# Side-chain swaps in a minibinder against a DUF2533 protein

The target, a DUF2533 domain-containing protein from Bacillales: MSVHKDLINHAANQNKTYQVFQELDQQRENYIEEAVELCKQGLPFSTDKINEVTNRMNKINLRFVPTRKNVTIEMVREYVKSLTNQQ

The starting binder, a 91-residue minibinder: SDEEKKKRLARIIRQNEEDRKNIRKIQKFQILVIMVLEFLEKNDPNVSEEEVKELKKLLDKIDNDPDIDDEEMHRELEEILEVLKKILRSQ

Predicted structure:
Amino acid sequence: MSVHKDLINHAANQNKTYQVFQELDQQRENYIEEAVELCKQGLPFSTDKINEVTNRMNKINLRFVPTRKNVTIEMVREYVKSLTNQQ
Amino acid sequence: SDEEKKKRLARIIRQNEEDRKNIRKIQKFQILVIMVLEFLEKNDPNVSEEEVKELKKLLDKIDNDPDIDDEEMHRELEEILEVLKKILRSQ
């Protein structure tokens, strides 16, 4: 078996898994923005969707992939408060 | 501190963006490795077995070291790039 083929397959497989991580991370960011927007409006919001994606991302077994932390309702409230006080 | 508590999500978002940038560098580098190896395989190059072993060793080091940090990762990626440059010059 060609050593070149093994290296190609190895790198390609890892690249695909990194892509899955990037797509999930973008989805997680979108859910964070949704929660932040609802919080800004004083509407009920949840972090369940954010943390469901977080859990899926943390199951990805790759080097250099950071562990994503759960986002709590308090963290969202703190962030929104910081936005109104930044000026 | 109270200020640190108020900015926890902001810090997380900034770290997330930086992590995504680093992962894109890894993806770009992996695509480059694939392109070079496919080129070498198709063009019947005079690539030495030792050069191929060194590339595999560097890739395995990145893949298998759970504690490698971003600075060390960049150094390892640069070493792999230098090996690839040597292979291309020998063509």

The site was mostly helical, running along the target from about V3 to I32 and taking in a loop at N61–K69 and a later helix around Y79. Every structure here was computed, and every binding outcome is a prediction drawn from those models rather than a measurement. Each design carried one or two swaps and was compared with the template, the best design up to that point.

## The binder's first and second helices

The first design combined L9→A in helix 1 with I34→V in helix 2, and predicted affinity decreased. L9 had nestled among the target's I32, V71, V76 and Y79, and I34 against its A11 and A12. Both swaps removed hydrophobic bulk, so either could have been responsible, and the model found no reliable placement for the binder.

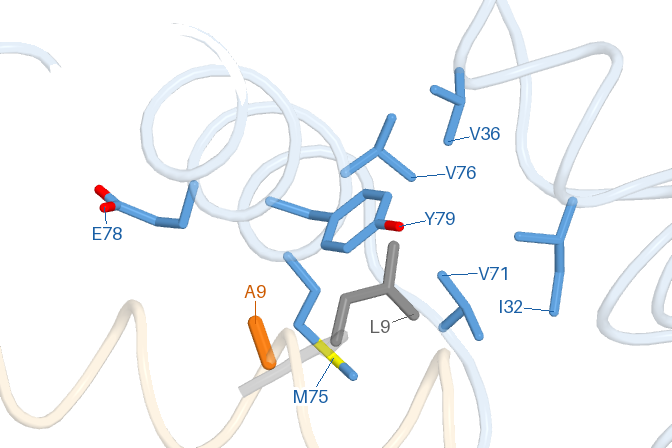
L9→A beside target I32, V71, V76 and Y79, with the old side chain in gray, the new one in orange and target residues in blue. Dashes in these pictures mark polar contacts in a single prediction; the text goes by what most predictions agree on, which may be fewer bonds.

D19→E with E41→Q gave a poorer predicted binder. D19 had rested on target P66 and formed a salt bridge with R68, while E41 had hydrogen-bonded to target S2. Lengthening one acid and neutralizing the other may have upset these pairings, but the modelled complex was too uncertain to tell.

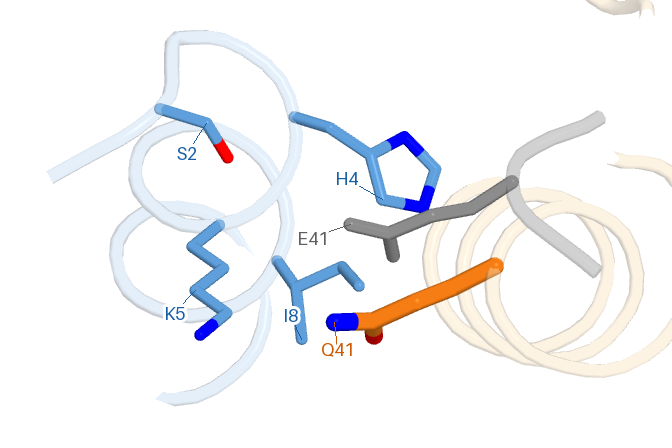
E41→Q near target S2, H4, K5 and I8.

With L9→V and L37→E, the design was less likely to bind, by the model. Valine shortened the side chain facing target Y79, and glutamate put a charge where L37 had met target L7 and I8. Burying a charge against hydrocarbon is usually costly, although no dependable structure emerged to separate the two effects.

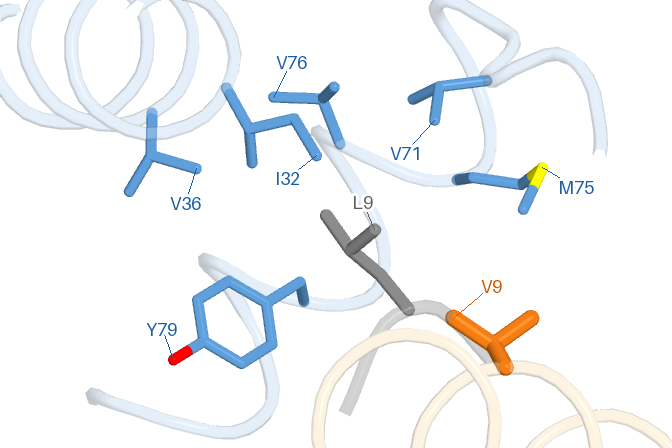
L9→V near target I32, V76 and Y79, with the variant laid onto the earlier design's pose.

Pairing L9→V with R20→L left predicted affinity about the same. V9 retained only target Y79 from the old cluster. L20 merely grazed the target, giving up the arginine's salt bridges to D25 and E29 but also its closeness to the positive R68. That relief may have offset some of the loss. Valine was evidently tolerable at position 9 here, which pointed toward L37→E in the previous design.

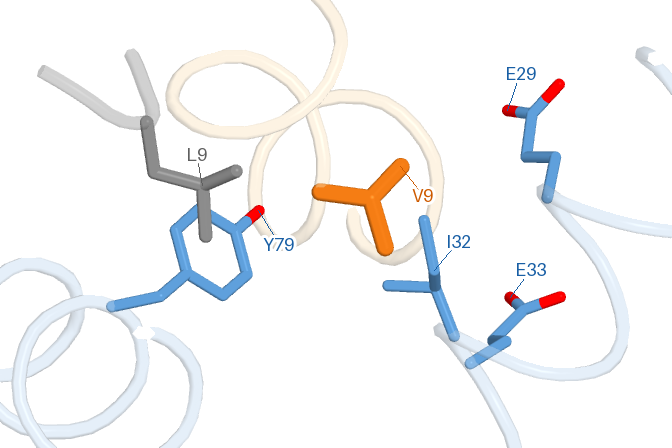
L9→V near target E29, I32, E33 and Y79, with the old binder laid onto the new pose.

R20→Q together with E41→R was expected to make a weaker binder, and its placement was uncertain. Glutamine could not reproduce the salt bridges to target D25 and E29, but neither could the tolerated leucine. The charge reversal at position 41, near target S2 and the basic K5, was therefore a plausible cause, though it was never tested alone.

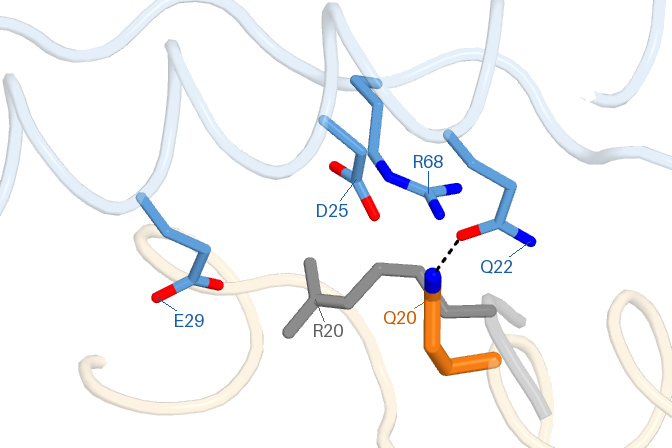
R20→Q among target Q22, D25, E29 and R68.

## The connecting loop and the central helix contacts

Q15→S and V33→I produced a better predicted binder. In the loop after helix 1, Q15 had made no lasting contact, whereas S15 hydrogen-bonded to target D25, R28 and E29. Binder I13 also gained a backbone hydrogen bond to target R28. Like the valine before it, I33 had no consistent partner. A short hydroxyl side chain seemed to suit this charged patch, though the swaps were not separated. Both were carried into the new template.

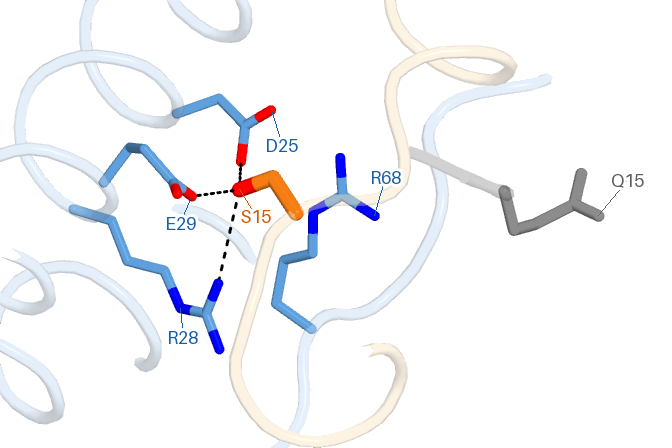
Q15→S near target D25, R28, E29 and R68, with the old binder laid onto the new pose.

Q30→T, in the middle of helix 2, lowered predicted affinity. Q30 had lain against target Q14, N15 and Y18, hydrogen-bonding to the first two. The new complex could not be modelled with confidence. Threonine is shorter and branches next to the backbone, so it probably covered that surface poorly and suited the helix less well.

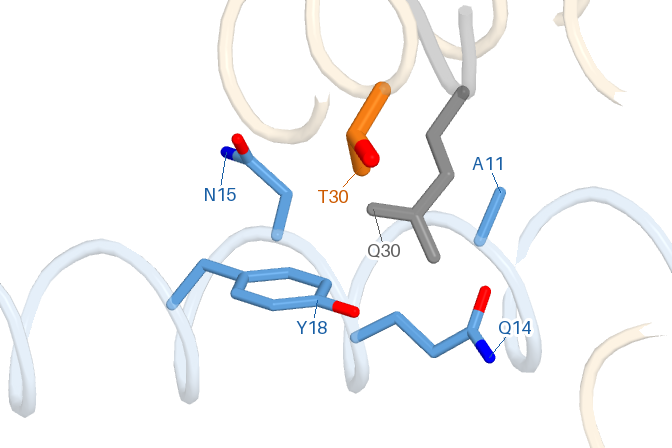
Q30→T facing target A11, Q14, N15 and Y18.

After I62→N in helix 3, the design was about as likely to bind, by the model. I62 had touched target F64 and made a backbone hydrogen bond to R63, while N62 only brushed R63. Binder D63 lost its hydrogen bonds, but binder K56 and D60 found partners in target D6 and H10, perhaps compensating. The template stayed unchanged.

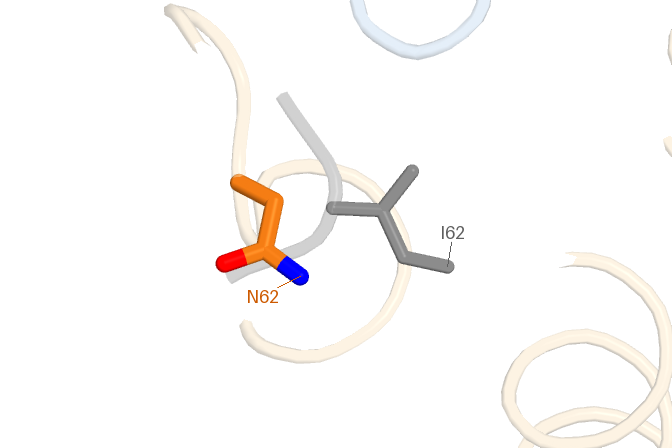
I62→N with the old binder laid onto the new pose and no target residue close enough to draw.

## Contacts along the target's first helix

L37→S was a poorer predicted binder, with no convincing docked arrangement. Leucine had covered target H4, L7 and I8, a largely nonpolar patch that small, polar serine could hardly fill. As a lone swap, it showed that position 37 mattered in the model.

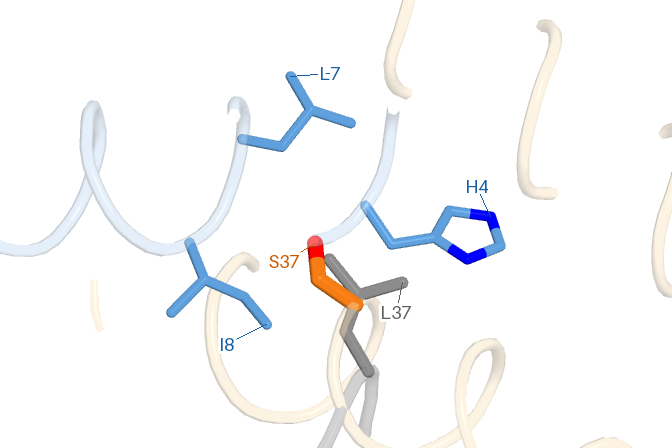
L37→S opposite target H4, L7 and I8.

When L37→E was joined by P45→E, predicted affinity decreased sharply. P45, in a binder loop, had only skimmed target M1, whereas glutamate at 37 again replaced the leucine covering target L7 and I8. This fitted a need for hydrophobic bulk at 37, but losing the proline could also have loosened the loop, and the binding geometry was unresolved.

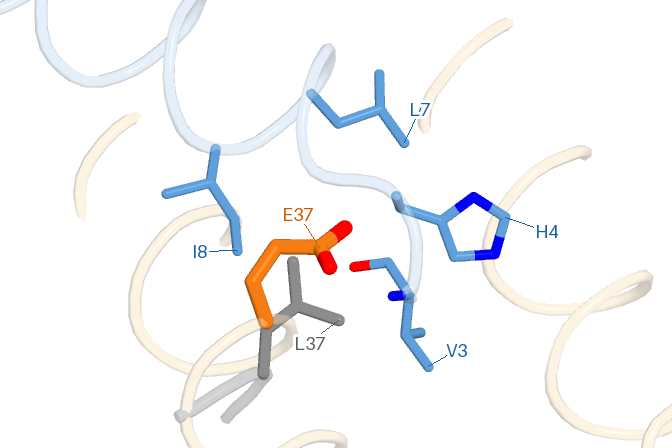
L37→E opposite target V3, H4, L7 and I8.

The design with R14→H and D63→E was expected to be a stronger binder. Binder H14 gave up the arginine's salt bridge to target E29, but kept a hydrogen bond to Y79 and now leaned against its ring. Binder E63 still hydrogen-bonded to target H10 and, in place of the aspartate's bond to Q14, lay against both residues. Binder I33 also reached target L7. Closer packing at either swapped position may have helped, and both swaps entered the template.

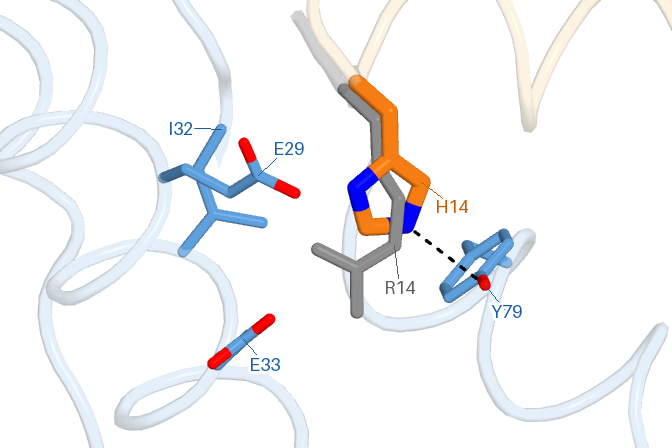
R14→H near target E29, I32, E33 and Y79.

## The aromatic patch and the edge of the site

I23→L in helix 2 made binding less likely, by the model. I23 had fitted among target Y18, F21, Q22 and V65. Leucine kept Y18 and F21 but traded the others for F64, and binder I34 and L55 lost contact with target I8 and L7. Since the two side chains are isomers, shape was the likely issue.

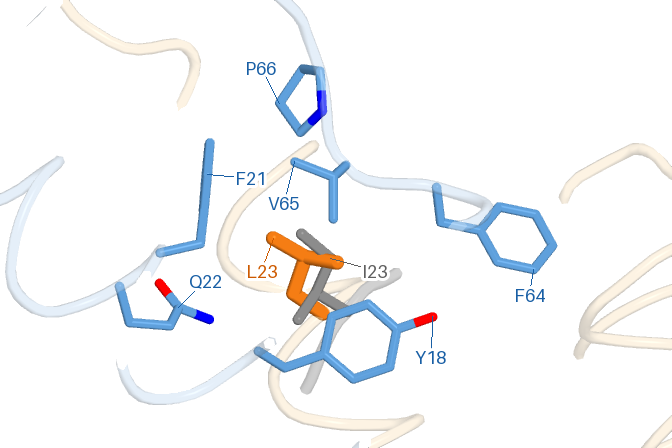
I23→L among target Y18, F21, Q22, F64 and V65.

N16→Y plus Q27→G yielded a much poorer predicted binder, which the model could not place reliably. N16 had been only loosely near target R68, but Q27 had lain on target N15 and Y18 and hydrogen-bonded to N15 and Q19. Glycine removed that side chain and tends to destabilize helices, making it the likelier cause, though the bulky tyrosine could have contributed.

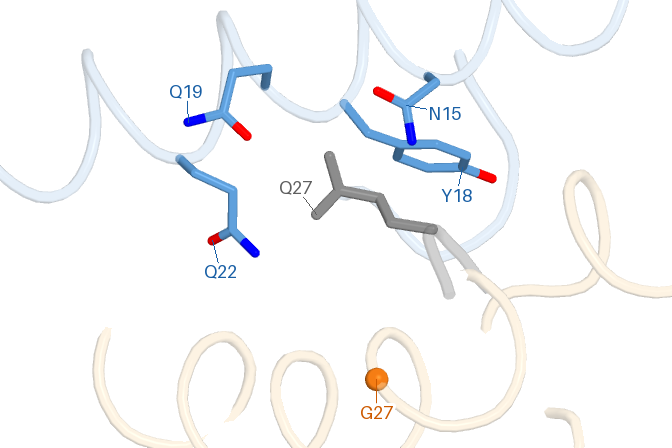
Q27→G near target N15, Y18, Q19 and Q22, with the variant laid onto the earlier design's pose.

For K6→D and A10→G in helix 1, predicted affinity was essentially unchanged. D6 kept the lysine's contact with target S82 and added hydrogen bonds to S82 and Q86. G10, like the alanine, scarcely reached target Y79. Hydrogen bonds at an exposed edge compete with water, which may explain why they brought no net benefit. Neither swap was kept.

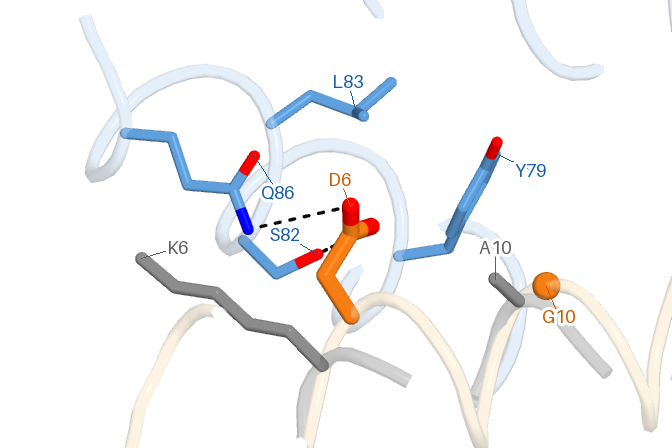
K6→D and A10→G near target Y79, S82, L83 and Q86.

I23→F with E63→T was expected to be a far weaker binder. Phenylalanine may have crowded the space that isoleucine filled between target Y18, F21, Q22 and V65, and threonine may have fallen short of the glutamate's partners, target H10 and Q14. Without a trustworthy complex, the loss could not be divided between them.

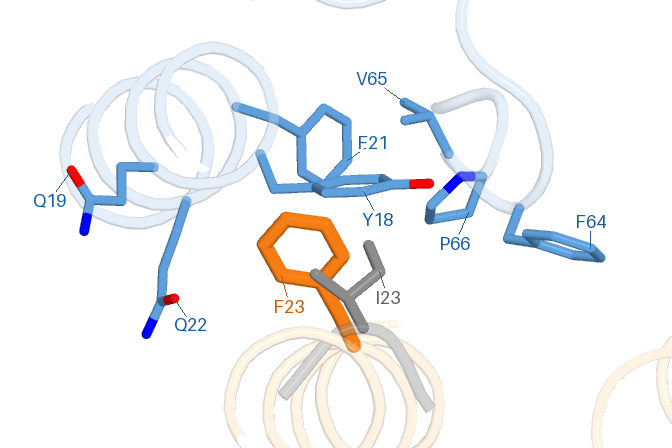
I23→F among target Y18, F21, Q22, F64 and V65.

## The surface from target D6 to Y18

With K56→F in helix 3, predicted affinity increased greatly. Lysine had touched only target L7, while the phenylalanine ring spread across D6, L7 and H10. Neighbouring binder L59 gained contact with target A11, and binder E63 formed a backbone-to-backbone hydrogen bond with target R63. A broad, rigid ring probably buried this surface better than a flexible, charged chain. This design became the template.

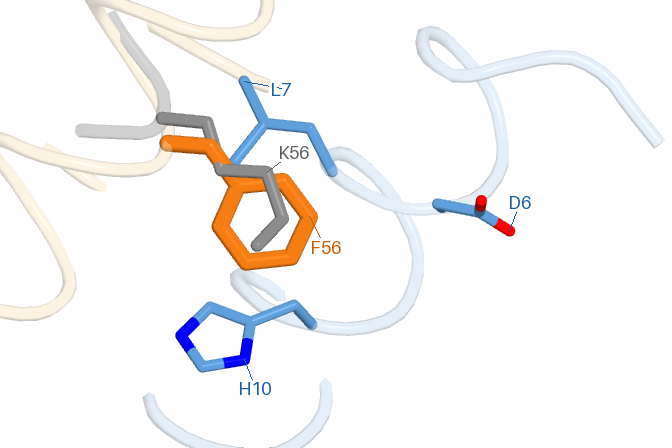
K56→F against target D6, L7 and H10.

I34→V, this time alone, gave a poorer predicted binder. Valine still met target A11 and A12 but no longer reached I8. Alanines leave room for a binder side chain to fill, and the missing methyl group apparently mattered, as it may have in the first design.

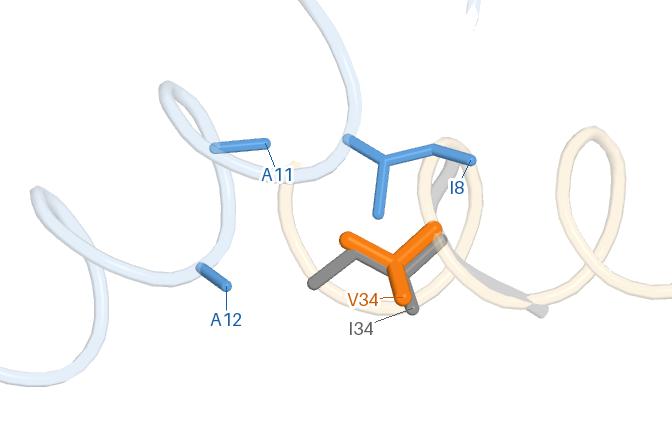
I34→V facing target I8, A11 and A12.

Q30→L was neither a stronger nor a weaker predicted binder. Leucine lost the hydrogen bond to target N15, but still covered Q14, N15 and Y18 and added A11. Set beside the threonine result, this suggested that reach and shape counted for more here than polarity. The template kept Q30.

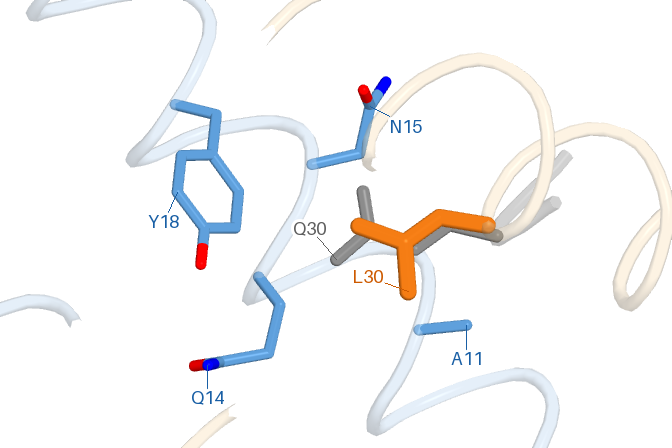
Q30→L facing target A11, Q14, N15 and Y18.

E38→R in helix 2 decreased predicted affinity. Glutamate had hardly touched target I8, and arginine settled against it, while binder Q27 lost its hydrogen bond to target Q19. These small changes did not clearly explain the result, although added positive charge near the target's H4 and K5 might have been unfavorable.

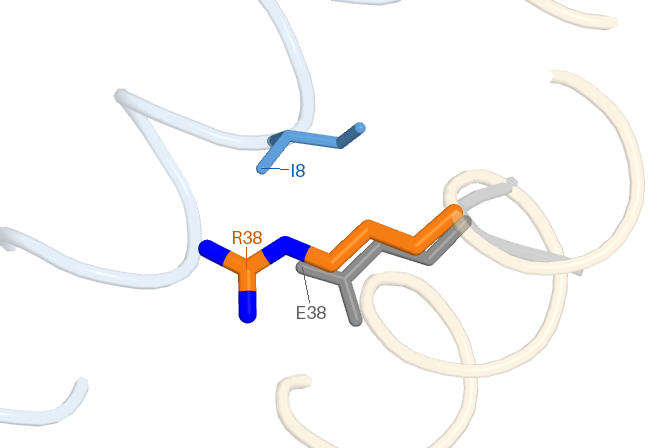
E38→R beside target I8.

## What the target wants from a binder

The best design carried R14→H, Q15→S, V33→I, K56→F and D63→E. It was a far better predicted binder than the start, and its interface was modelled with confidence.

Its sequence: SDEEKKKRLARIIHSNEEDRKNIRKIQKFQILIIMVLEFLEKNDPNVSEEEVKELFKLLDKIENDPDIDDEEMHRELEEILEVLKKILRSQ

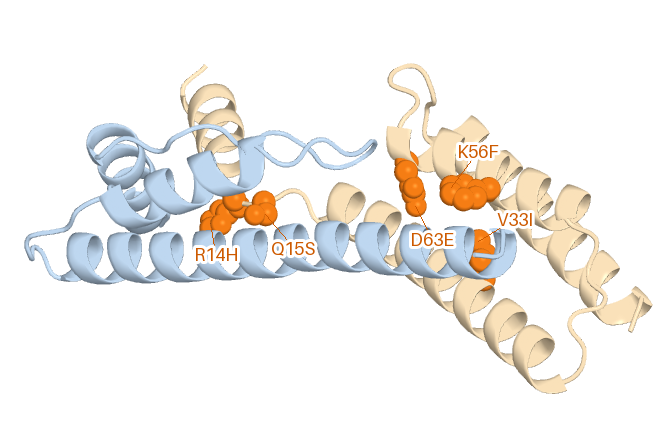
The whole final complex, with the target in pale blue, the binder in pale orange and the side chains that differ from the start as orange spheres.

The predictions favored a continuous hydrophobic cover over the target's first helix: an aromatic ring at binder position 56 across target D6, L7 and H10, leucine at 37 on L7 and I8, and isoleucine at 34 over I8, A11 and A12. At the patch formed by target Y18, F21 and F64, they preferred isoleucine at binder position 23. Position 30 accepted glutamine or leucine, both long enough to lie along target Q14, N15 and Y18.

Around this core, the favored designs had binder Q27 hydrogen-bonding to target N15 and Q19, S15 to target D25, H14 to target Y79, and E63 to target H10 and Q14. Support for these was less direct, because each was changed only alongside another swap. Binder positions 6, 10 and 62 appeared more forgiving.

The predictions argued against small or charged residues at binder position 37, valine at 34, threonine at 30, leucine at 23 and arginine at 38, and, less certainly, against phenylalanine at 23, glycine at 27 and losing the acid at 41. Overall, they favored side chains shaped to fill the target's nonpolar surface, while extra hydrogen bonds at the edge did not reliably help.